Designing an antibody Fv against Gemella RNA polymerase subunit epsilon

The target is DNA-directed RNA polymerase subunit epsilon from Gemella, possibly one domain of it: MPVFKVFYQANNKEIPVRENTEVLYVEANNTPEVVKYVEDKNYNLEFVQELSEQYLKFEKESVNFKLEKING

The starting Fv is: VH: EVQLLESGGGLVQPGGSLRLSCAASGFTFSRYDMNWVRQAPGKGLEWVSSIEPFGGATYYADSLKGRFTISRDNSKNTLYLQMNSLRAEDTAVYYCARIENLALDIWGQGTLVTVSS VL: QSVLTQPPSASGTPGQRVTISCTGTSSNIGIGNVVSWYQQLPGTAPKLLIYGNNRRPSGVPNRFSGSKSGTSASLAISGLRSEDFADYYCGTLVSNPTSVVFGGGTRLEIK

Folding the sequences together gives this model.
Amino acid sequence: MPVFKVFYQANNKEIPVRENTEVLYVEANNTPEVVKYVEDKNYNLEFVQELSEQYLKFEKESVNFKLEKING
Amino acid sequence: EVQLLESGGGLVQPGGSLRLSCAASGFTFSRYDMNWVRQAPGKGLEWVSSIEPFGGATYYADSLKGRFTISRDNSKNTLYLQMNSLRAEDTAVYYCARIENLALDIWGQGTLVTVSS
Amino acid sequence: QSVLTQPPSASGTPGQRVTISCTGTSSNIGIGNVVSWYQQLPGTAPKLLIYGNNRRPSGVPNRFSGSKSGTSASLAISGLRSEDFADYYCGTLVSNPTSVVFGGGTRLEIK
């Protein structure tokens, strides 16, 4: 199942007071599922990137990597 | 200081080949998506190709029809563009650029490729 | 050919405010896309001016601002100065497959 790197801002109901982009990683079947997941969290979605296997291996070595599952 | 420096441009005949290089310094090169962007004389910017960190996936503009190959050597902090079967319409300044914050935040100064008889 | 539409030119006088539009579609300026803007002074490489729709890199004056609404984006330049004579490009990152898309560019003239 593909893994997506998601760039977003939390708290999107105001003029952005934090100018920091946050990242999460989610396992999903396709991009529309990821968009829905992010919208359900009330996040301001900035970009969704499907990770190749090599890029995912690199990201997994990060101390900040945490995989989310939509159905988990 | 973060810098990108392109080289390898020059005059080449149609059907010829060139290899462009981009030397990176001042940042951890292997961690960044890298790109080539070109600009024909008097024209706008045209994205050419990108490569993921650590030699991951590569992507190309459809207009290239498989004639160009992007690669990187992370041990030398260098990005490459192999250009084959060159055509007059490939005449342009070629820039390398880094992606950070979902934008091309650092650009090199460019190297000119001229394809002419 | 560009898939983002910009006016080919714009003009203003010193001290005025001008805006430059960038019009796309839901696939390149929509949910899950952010817009960047690049300034290209005559004879130089492009320089990042705005990222994340409305954020400025260090060193870019606050008279430059960006916005995004629906499938369109806008760059605003207030307090125009003669050094603002340049070409301005909008751009986005697009997924599936990953690519970068630019507008056709806008030549800003200061009269």
């Amino acid at each position: 199942m593909p893994v997506f790197k998601v760039f977003y801002q939390a708290n999107n109901k105001e003029i952005p007071v934090r100018e920091n982009t946050e990242v999460l990683y989610v396992e999903a079947n396709n991009t529309p599922e990821v968009v829905k997941y992010v919208e359900d969290k009330n996040y301001n979605l900035e970009f969704v990137q499907e990770l190749s296997e090599q890029y995912l291996k690199f990201e997994k070595e990060s101390v900040n990597f945490k995989l989310e599952k939509i159905n988990g | 200081e973060v810098q990108l420096l392109e080289s390898g441009g020059g005059l080449v005949q149609p059907g010829g080949s060139l290899r462009l290089s981009c030397a990176a310094s001042g940042f951890t090169f292997s961690r960044y998506d890298m790109n080539w962007v070109r600009q024909a004389p008097g024209k706008g910017l045209e994205w050419v190709s990108s490569i993921e960190p650590f030699g991951g996936a590569t992507y190309y503009a459809d207009s290239l029809k498989g004639r160009f190959t992007i690669s990187r050597d992370n041990s030398k902090n260098t990005l490459y563009l192999q250009m084959n079967s060159l055509r007059a319409e490939d005449t342009a300044v070629y820039y390398c650029a880094r992606i950070e914050n979902l934008a091309l935040d650092i650009w090199g100064q460019g190297t000119l490729v001229t394809v002419s008889s | 050919q560009s898939v983002l539409t910009q006016p080919p030119s714009a003009s203003g006088t010193p001290g005025q405010r001008v805006t430059i539009s960038c019009t796309g579609t839901s696939s390149n300026i929509g949910i899950g896309n952010v817009v960047s803007w690049y300034q290209q002074l005559p004879g130089t490489a492009p320089k990042l001016l705005i990222y994340g729709n409305n954020r400025r890199p260090s060193g870019v004056p606050n008279r430059f601002s960006g916005s995004k609404s629906g499938t369109s984006a806008s760059l605003a330049i207030s307090g125009l100065r003669s050094e603002d004579f340049a070409d301005y490009y909008c751009g986005t990152l697009v997924s599936n497959p990953t690519s970068v898309v630019f507008g056709g560019g806008t030549r800003l003239e200061i009269k």

The target site spans strands bearing Phe7 and Leu45 to Glu50, helical residues including Thr31, Val35, Tyr55 and Phe58, and neighboring loops. Numbering is sequential along each chain, and binder residues are marked VH or VL. All structures and binding outcomes here are computed, not measured. Each mutant is compared with the parent sequence, the best design so far.

What follows from VH p.Pro53Tyr with VL p.Asn33Lys? The proline rests against target Tyr55 and Phe58, and the asparagine's backbone hydrogen-bonds to that of target Glu46. Predicted binding is far weaker, with no reliable pose. Tyrosine may crowd the helix, though either edit could be responsible.

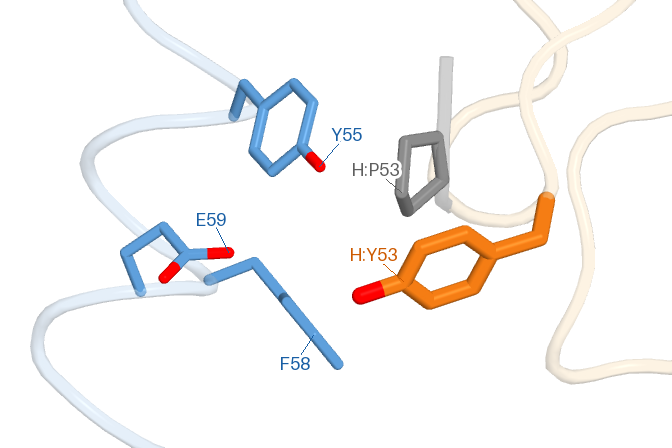
VH p.Pro53Tyr, old side chain gray and new orange, with target Tyr55, Phe58 and Glu59 in blue. Only one of the repeated predictions is pictured each time, with dashes for its possible hydrogen bonds; some don't hold up in repeat predictions, and the text doesn't count them.

How does VH p.Gly55His fare with VL p.Leu93Gly? The glycine grazes target Gln54, while the leucine lies against target Phe47. The predicted loss is large, and the complex cannot be placed confidently. Removing leucine probably uncovers Phe47, but histidine might also strain its loop.

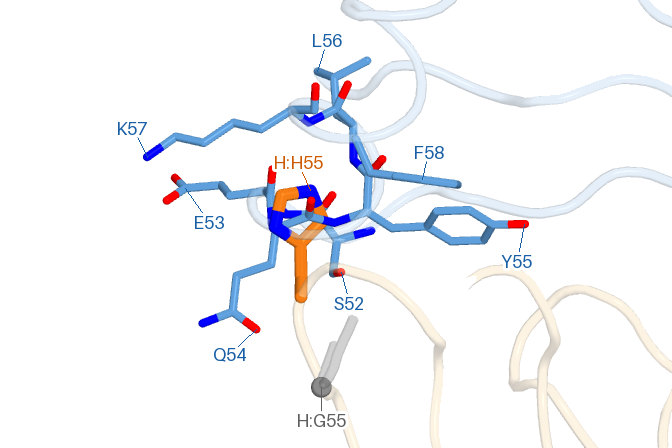
VH p.Gly55His laid onto the parent's pose, beside target Ser52 through Phe58.

What does VH p.Pro53Asp do alone, where proline meets target Tyr55 and Phe58? It is predicted to be very damaging, and no dependable pose emerges. A carboxylate likely suits this aromatic surface poorly, and the loop loses proline's rigidity.

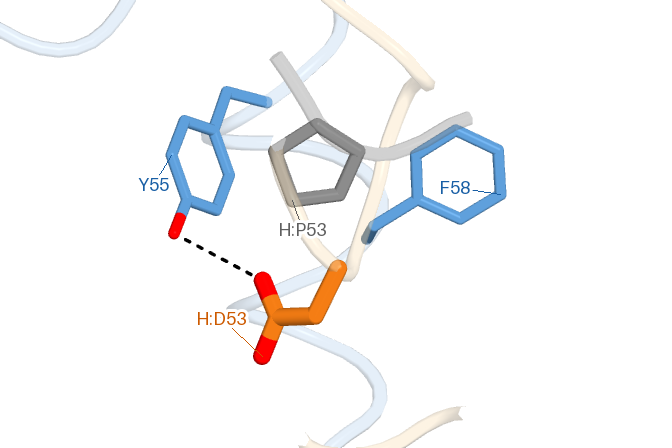
VH p.Pro53Asp with target Tyr55 and Phe58.

What about VH p.Glu52Ser? The glutamate hydrogen-bonds to target Ser52 and leans on Tyr55. The modelled interaction gets much weaker, leaving the new contacts uncertain. Serine is probably too short to do both jobs.

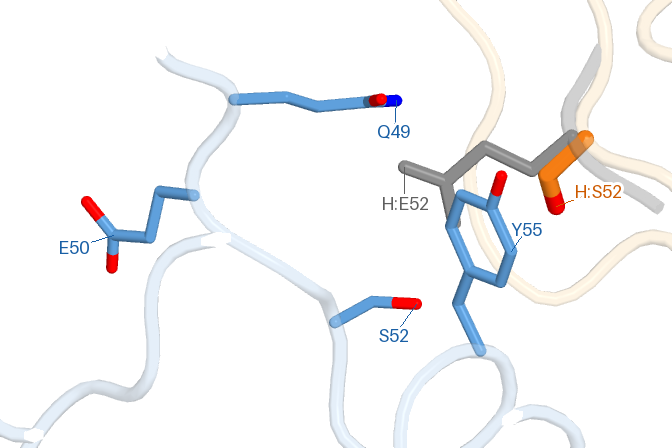
VH p.Glu52Ser laid onto the parent's pose, near target Ser52 and Tyr55.

What is the effect of VL p.Arg55Ile? The arginine touches target Glu19, hydrogen-bonds to Thr21 and forms a salt bridge with Glu46. The edit is computed to be highly unfavorable, with no convincing docked arrangement. Isoleucine offers this acidic patch neither charge nor side-chain hydrogen bonds, which plausibly explains the loss.

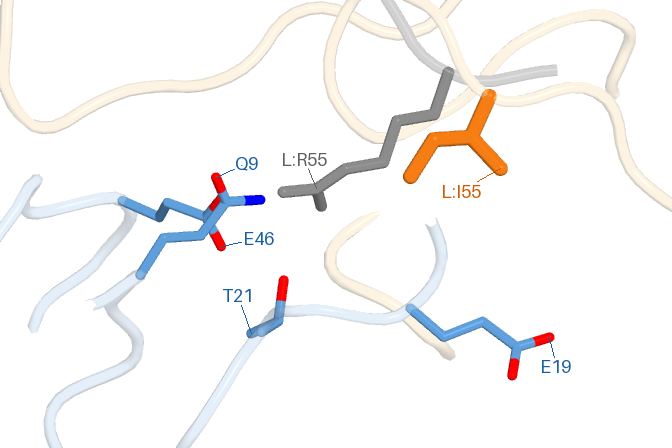
VL p.Arg55Ile with target Glu19, Thr21 and Glu46.

What happens when VH p.Phe54Val accompanies VH p.Leu102Pro? The phenylalanine contacts target Phe58, and the leucine sits against target Phe7, Glu46 and Phe47. A large predicted loss follows, and the pose is unresolved. Proline may distort CDR-H3 and give up central packing, though valine's share is unknown.

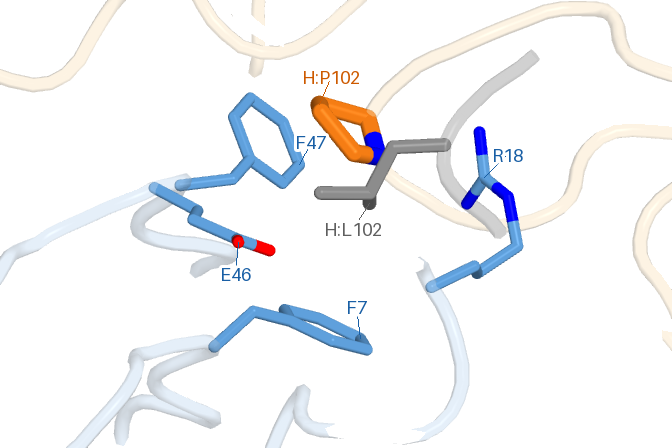
VH p.Leu102Pro with target Phe7, Glu46 and Phe47.

How do VL p.Asn33Leu and VL p.Ser99Thr act together? The asparagine pairs backbones with target Glu46, while the serine has no lasting target contact. Predicted binding is much weaker, without a trustworthy pose. Leucine retains the backbone groups, so any harm from it may come through loop shape.

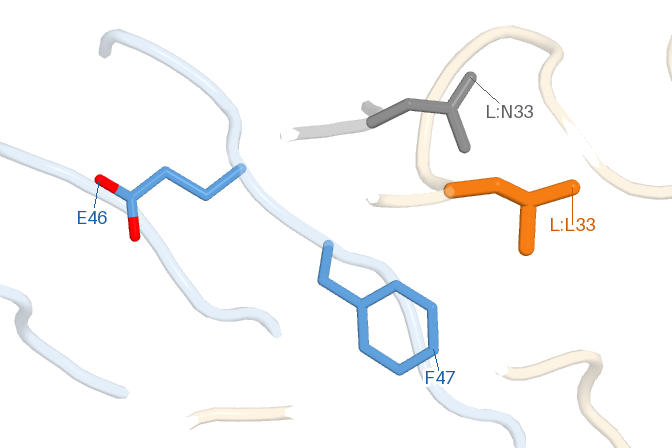
VL p.Asn33Leu with target Glu46 and Phe47.

With the starting Fv still the parent sequence, what comes of VH p.Phe54Leu and VL p.Asn96Asp? The phenylalanine touches target Phe58, and the asparagine hydrogen-bonds to target Thr31. The modelled interaction gets stronger, and both edits are carried forward. Leucine still meets Phe58, while aspartate keeps the Thr31 bond and also nestles against that residue, despite the like charge of target Glu50 nearby. The VH Gly56 backbone now bonds to target Gln54, VL Ile31 reaches target Leu45, and VL Ser95 trades contact with target Phe47 for a hydrogen bond to the Val48 backbone. The gain may reflect this broader resettling, and neither edit can claim it alone.

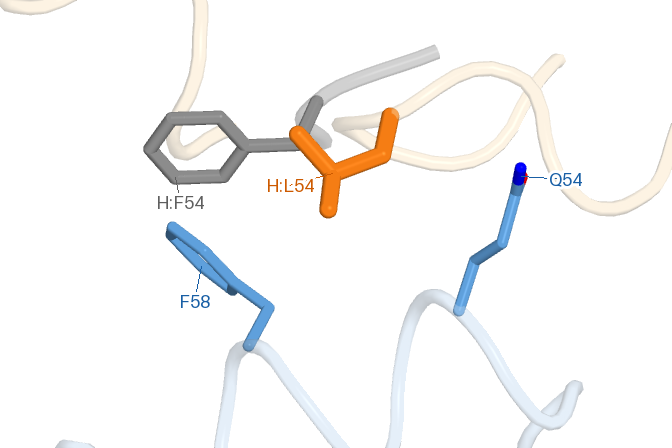
VH p.Phe54Leu with target Gln54 and Phe58.

Does VH p.Asn101Asp matter, given that the asparagine has no persistent target contact? It is computed to be unfavorable and is dropped. Aspartate finds no steady partner either, although VL Arg55 gains contact with target Arg18. The contacts do not explain this result.

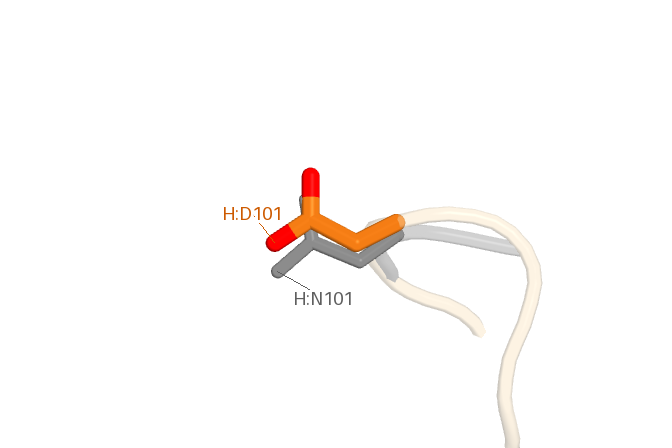
VH p.Asn101Asp, with no target residue close enough to draw.

What results from the reversion VL p.Asp96Asn with VL p.Thr98Ile? The aspartate bonds to and presses against target Thr31, while the threonine lacks a regular target partner. Predicted binding is weaker, so the parent sequence stays. Asparagine retains only the hydrogen bond. The isoleucine and VL Ser95 touch target Phe47, and VH Asp33 bonds to target Tyr55. Added contacts evidently need not help; looser packing at Thr31 may matter, but the edits are not separated.

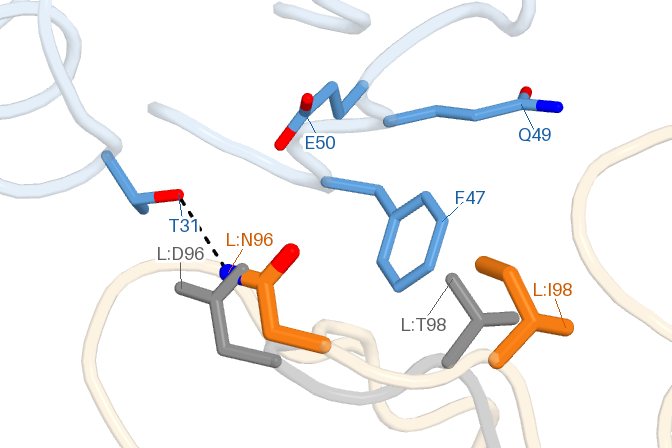
VL p.Asp96Asn and p.Thr98Ile with target Thr31, Phe47 and Glu50.

What does VH p.Leu54Ile change, where leucine lies against target Phe58? It brings a predicted gain and joins the parent sequence. Isoleucine keeps that contact, VH Asp33 gains a hydrogen bond to target Gln49, and VH Gly56 loses its bond to target Gln54. Since the side chains are isomers, shape is the likely cause, with branching nearer the backbone perhaps seating the loop better.

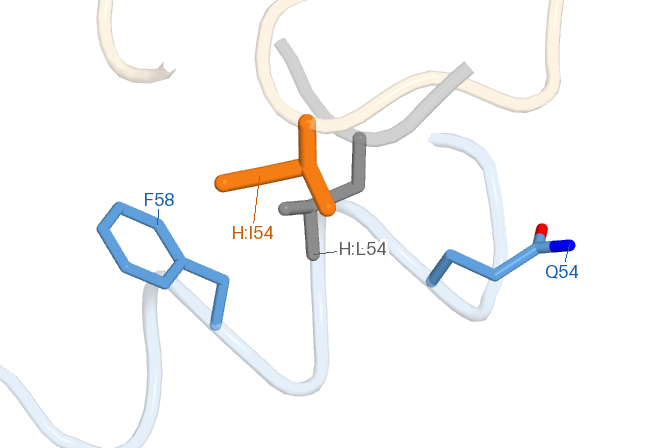
VH p.Leu54Ile with target Gln54 and Phe58.

How does a mutant with VH p.Ile54Phe and VL p.Gly32Ile compare? The old isoleucine meets target Phe58, and the glycine pairs backbones with target Leu45. The modelled interaction gets weaker, and neither edit is kept. Phenylalanine still touches Phe58, but VL Ile32 rests on target Val48 without the backbone bond. VH Asp33 loses target Gln49, VL Ile31 loses target Glu39, and VL Asp96 no longer packs against target Thr31. Extra bulk at either position may displace the loops.

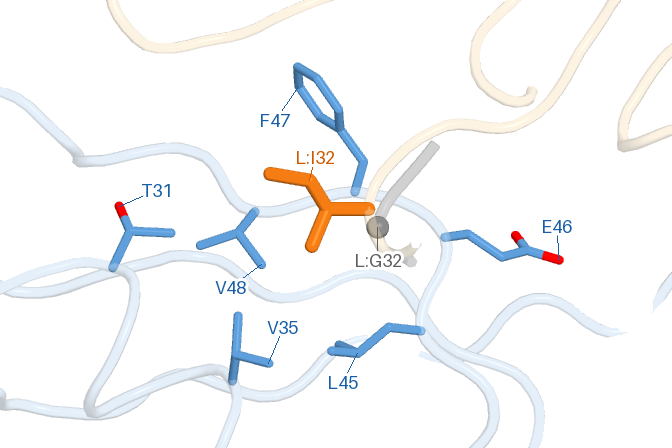
VL p.Gly32Ile with target Leu45 through Val48.

What of VH p.Pro53Phe with VL p.Ser95His? The proline now contacts target Tyr55, and the serine hydrogen-bonds to the target Val48 backbone. The pair is predicted to be severely damaging, leaving no credible pose. Either ring may be too large for its place.

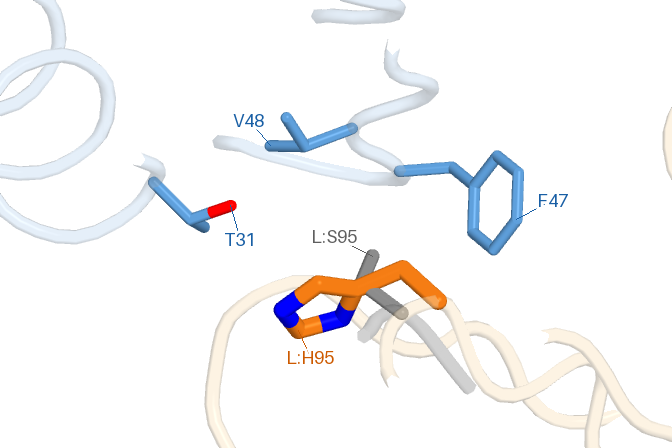
VL p.Ser95His with target Thr31, Phe47 and Val48.

Where do VH p.Tyr59Val and VL p.Ile31Leu lead? The tyrosine only brushes target Glu50, while the isoleucine touches target Glu39 and Leu45. Predicted binding is stronger, and this mutant becomes the parent sequence. Valine makes no steady target contact, and leucine shifts onto target Val35. The backbone bond with target Glu46 passes from VL Asn33 to VL Val34, and VL Thr98 reaches target Phe47. VH Asp33 loses its bond to target Gln49, and VL Asp96 its packing against target Thr31. CDR-L1 may fit the strand better, although neither edit is tested alone.

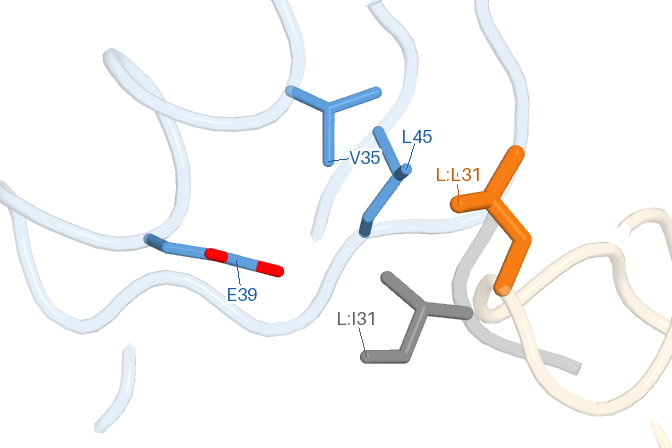
VL p.Ile31Leu with target Val35, Glu39 and Leu45.

What do VL p.Asn33Gln and VL p.Ser95Gln produce? The asparagine now skims target Glu46 and Phe47, and the serine bonds to the target Val48 backbone. The result is a large predicted loss with uncertain geometry. Longer side chains may not fit beside the strand, even when polar.

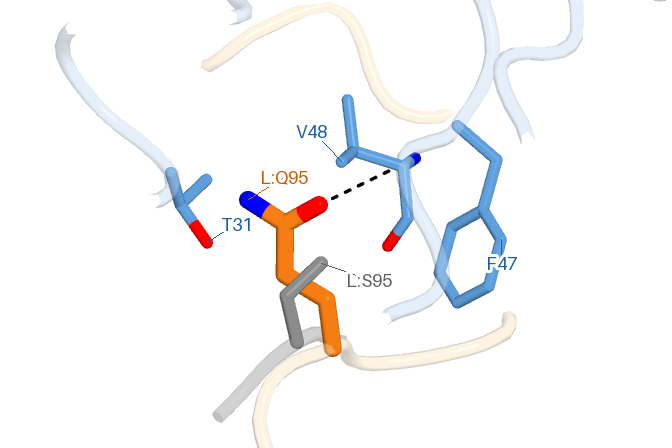
VL p.Ser95Gln with target Thr31, Phe47 and Val48.

How does VH p.Leu102Phe combine with VL p.Ser95Tyr? The leucine contacts target Phe7, Glu46 and Phe47, and the serine holds the target Val48 backbone. This mutant is computed to be strongly unfavorable and has no reliable placement. Crowding around Phe47 by either ring is a plausible cause.

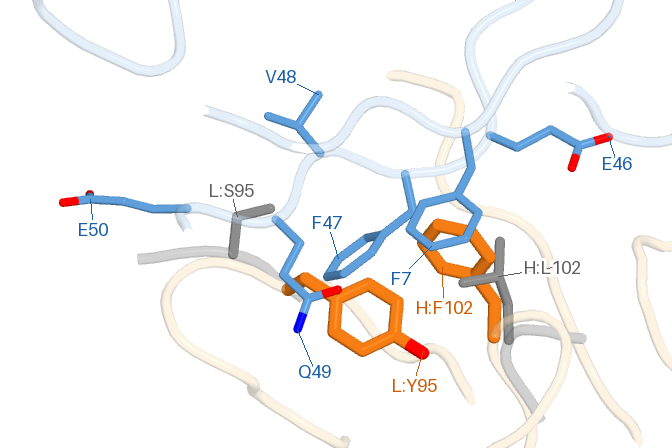
VH p.Leu102Phe and VL p.Ser95Tyr laid onto the parent's pose, near target Phe7, Glu46, Phe47 and Val48.

The best design carries VH p.Phe54Ile, VH p.Tyr59Val, VL p.Ile31Leu and VL p.Asn96Asp. Its predicted binding is far stronger than the starting Fv's, and its interface is modelled with moderate confidence.

Its sequence is: VH: EVQLLESGGGLVQPGGSLRLSCAASGFTFSRYDMNWVRQAPGKGLEWVSSIEPIGGATVYADSLKGRFTISRDNSKNTLYLQMNSLRAEDTAVYYCARIENLALDIWGQGTLVTVSS VL: QSVLTQPPSASGTPGQRVTISCTGTSSNIGLGNVVSWYQQLPGTAPKLLIYGNNRRPSGVPNRFSGSKSGTSASLAISGLRSEDFADYYCGTLVSDPTSVVFGGGTRLEIK

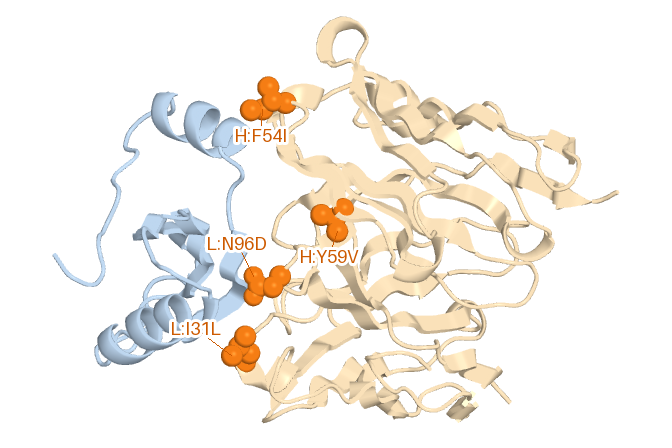
The final complex, target pale blue and binder pale orange, with side chains that differ from the start as orange spheres.

Against target Tyr55 and Phe58, the predictions favor compact nonpolar side chains: proline at VH 53 and isoleucine over leucine at VH 54. Beside them, VH Arg31 lies against Phe58 and the long, polar VH Glu52 bonds to target Ser52. Around target Phe47, they favor keeping the aliphatic VH Leu102 and VL Leu93, joined by VL Thr98.

Along the strand, the favored model pairs the backbones of VL Val34 and target Glu46, and bonds the small VL Ser95 to the target Val48 backbone. VL Leu31 covers target Val35, VL Asp96 bonds to target Thr31, and VL Arg55 keeps a long, positive side chain by target Glu19, though its starting salt bridge is absent.

Single edits argue against aspartate at VH 53 or VH 101, serine at VH 52 and isoleucine at VL 55. Less directly, the predictions for paired edits discourage enlarging VH 53, VL 32 or VL 95, and replacing VL Asn33, VL Leu93 or VH Leu102.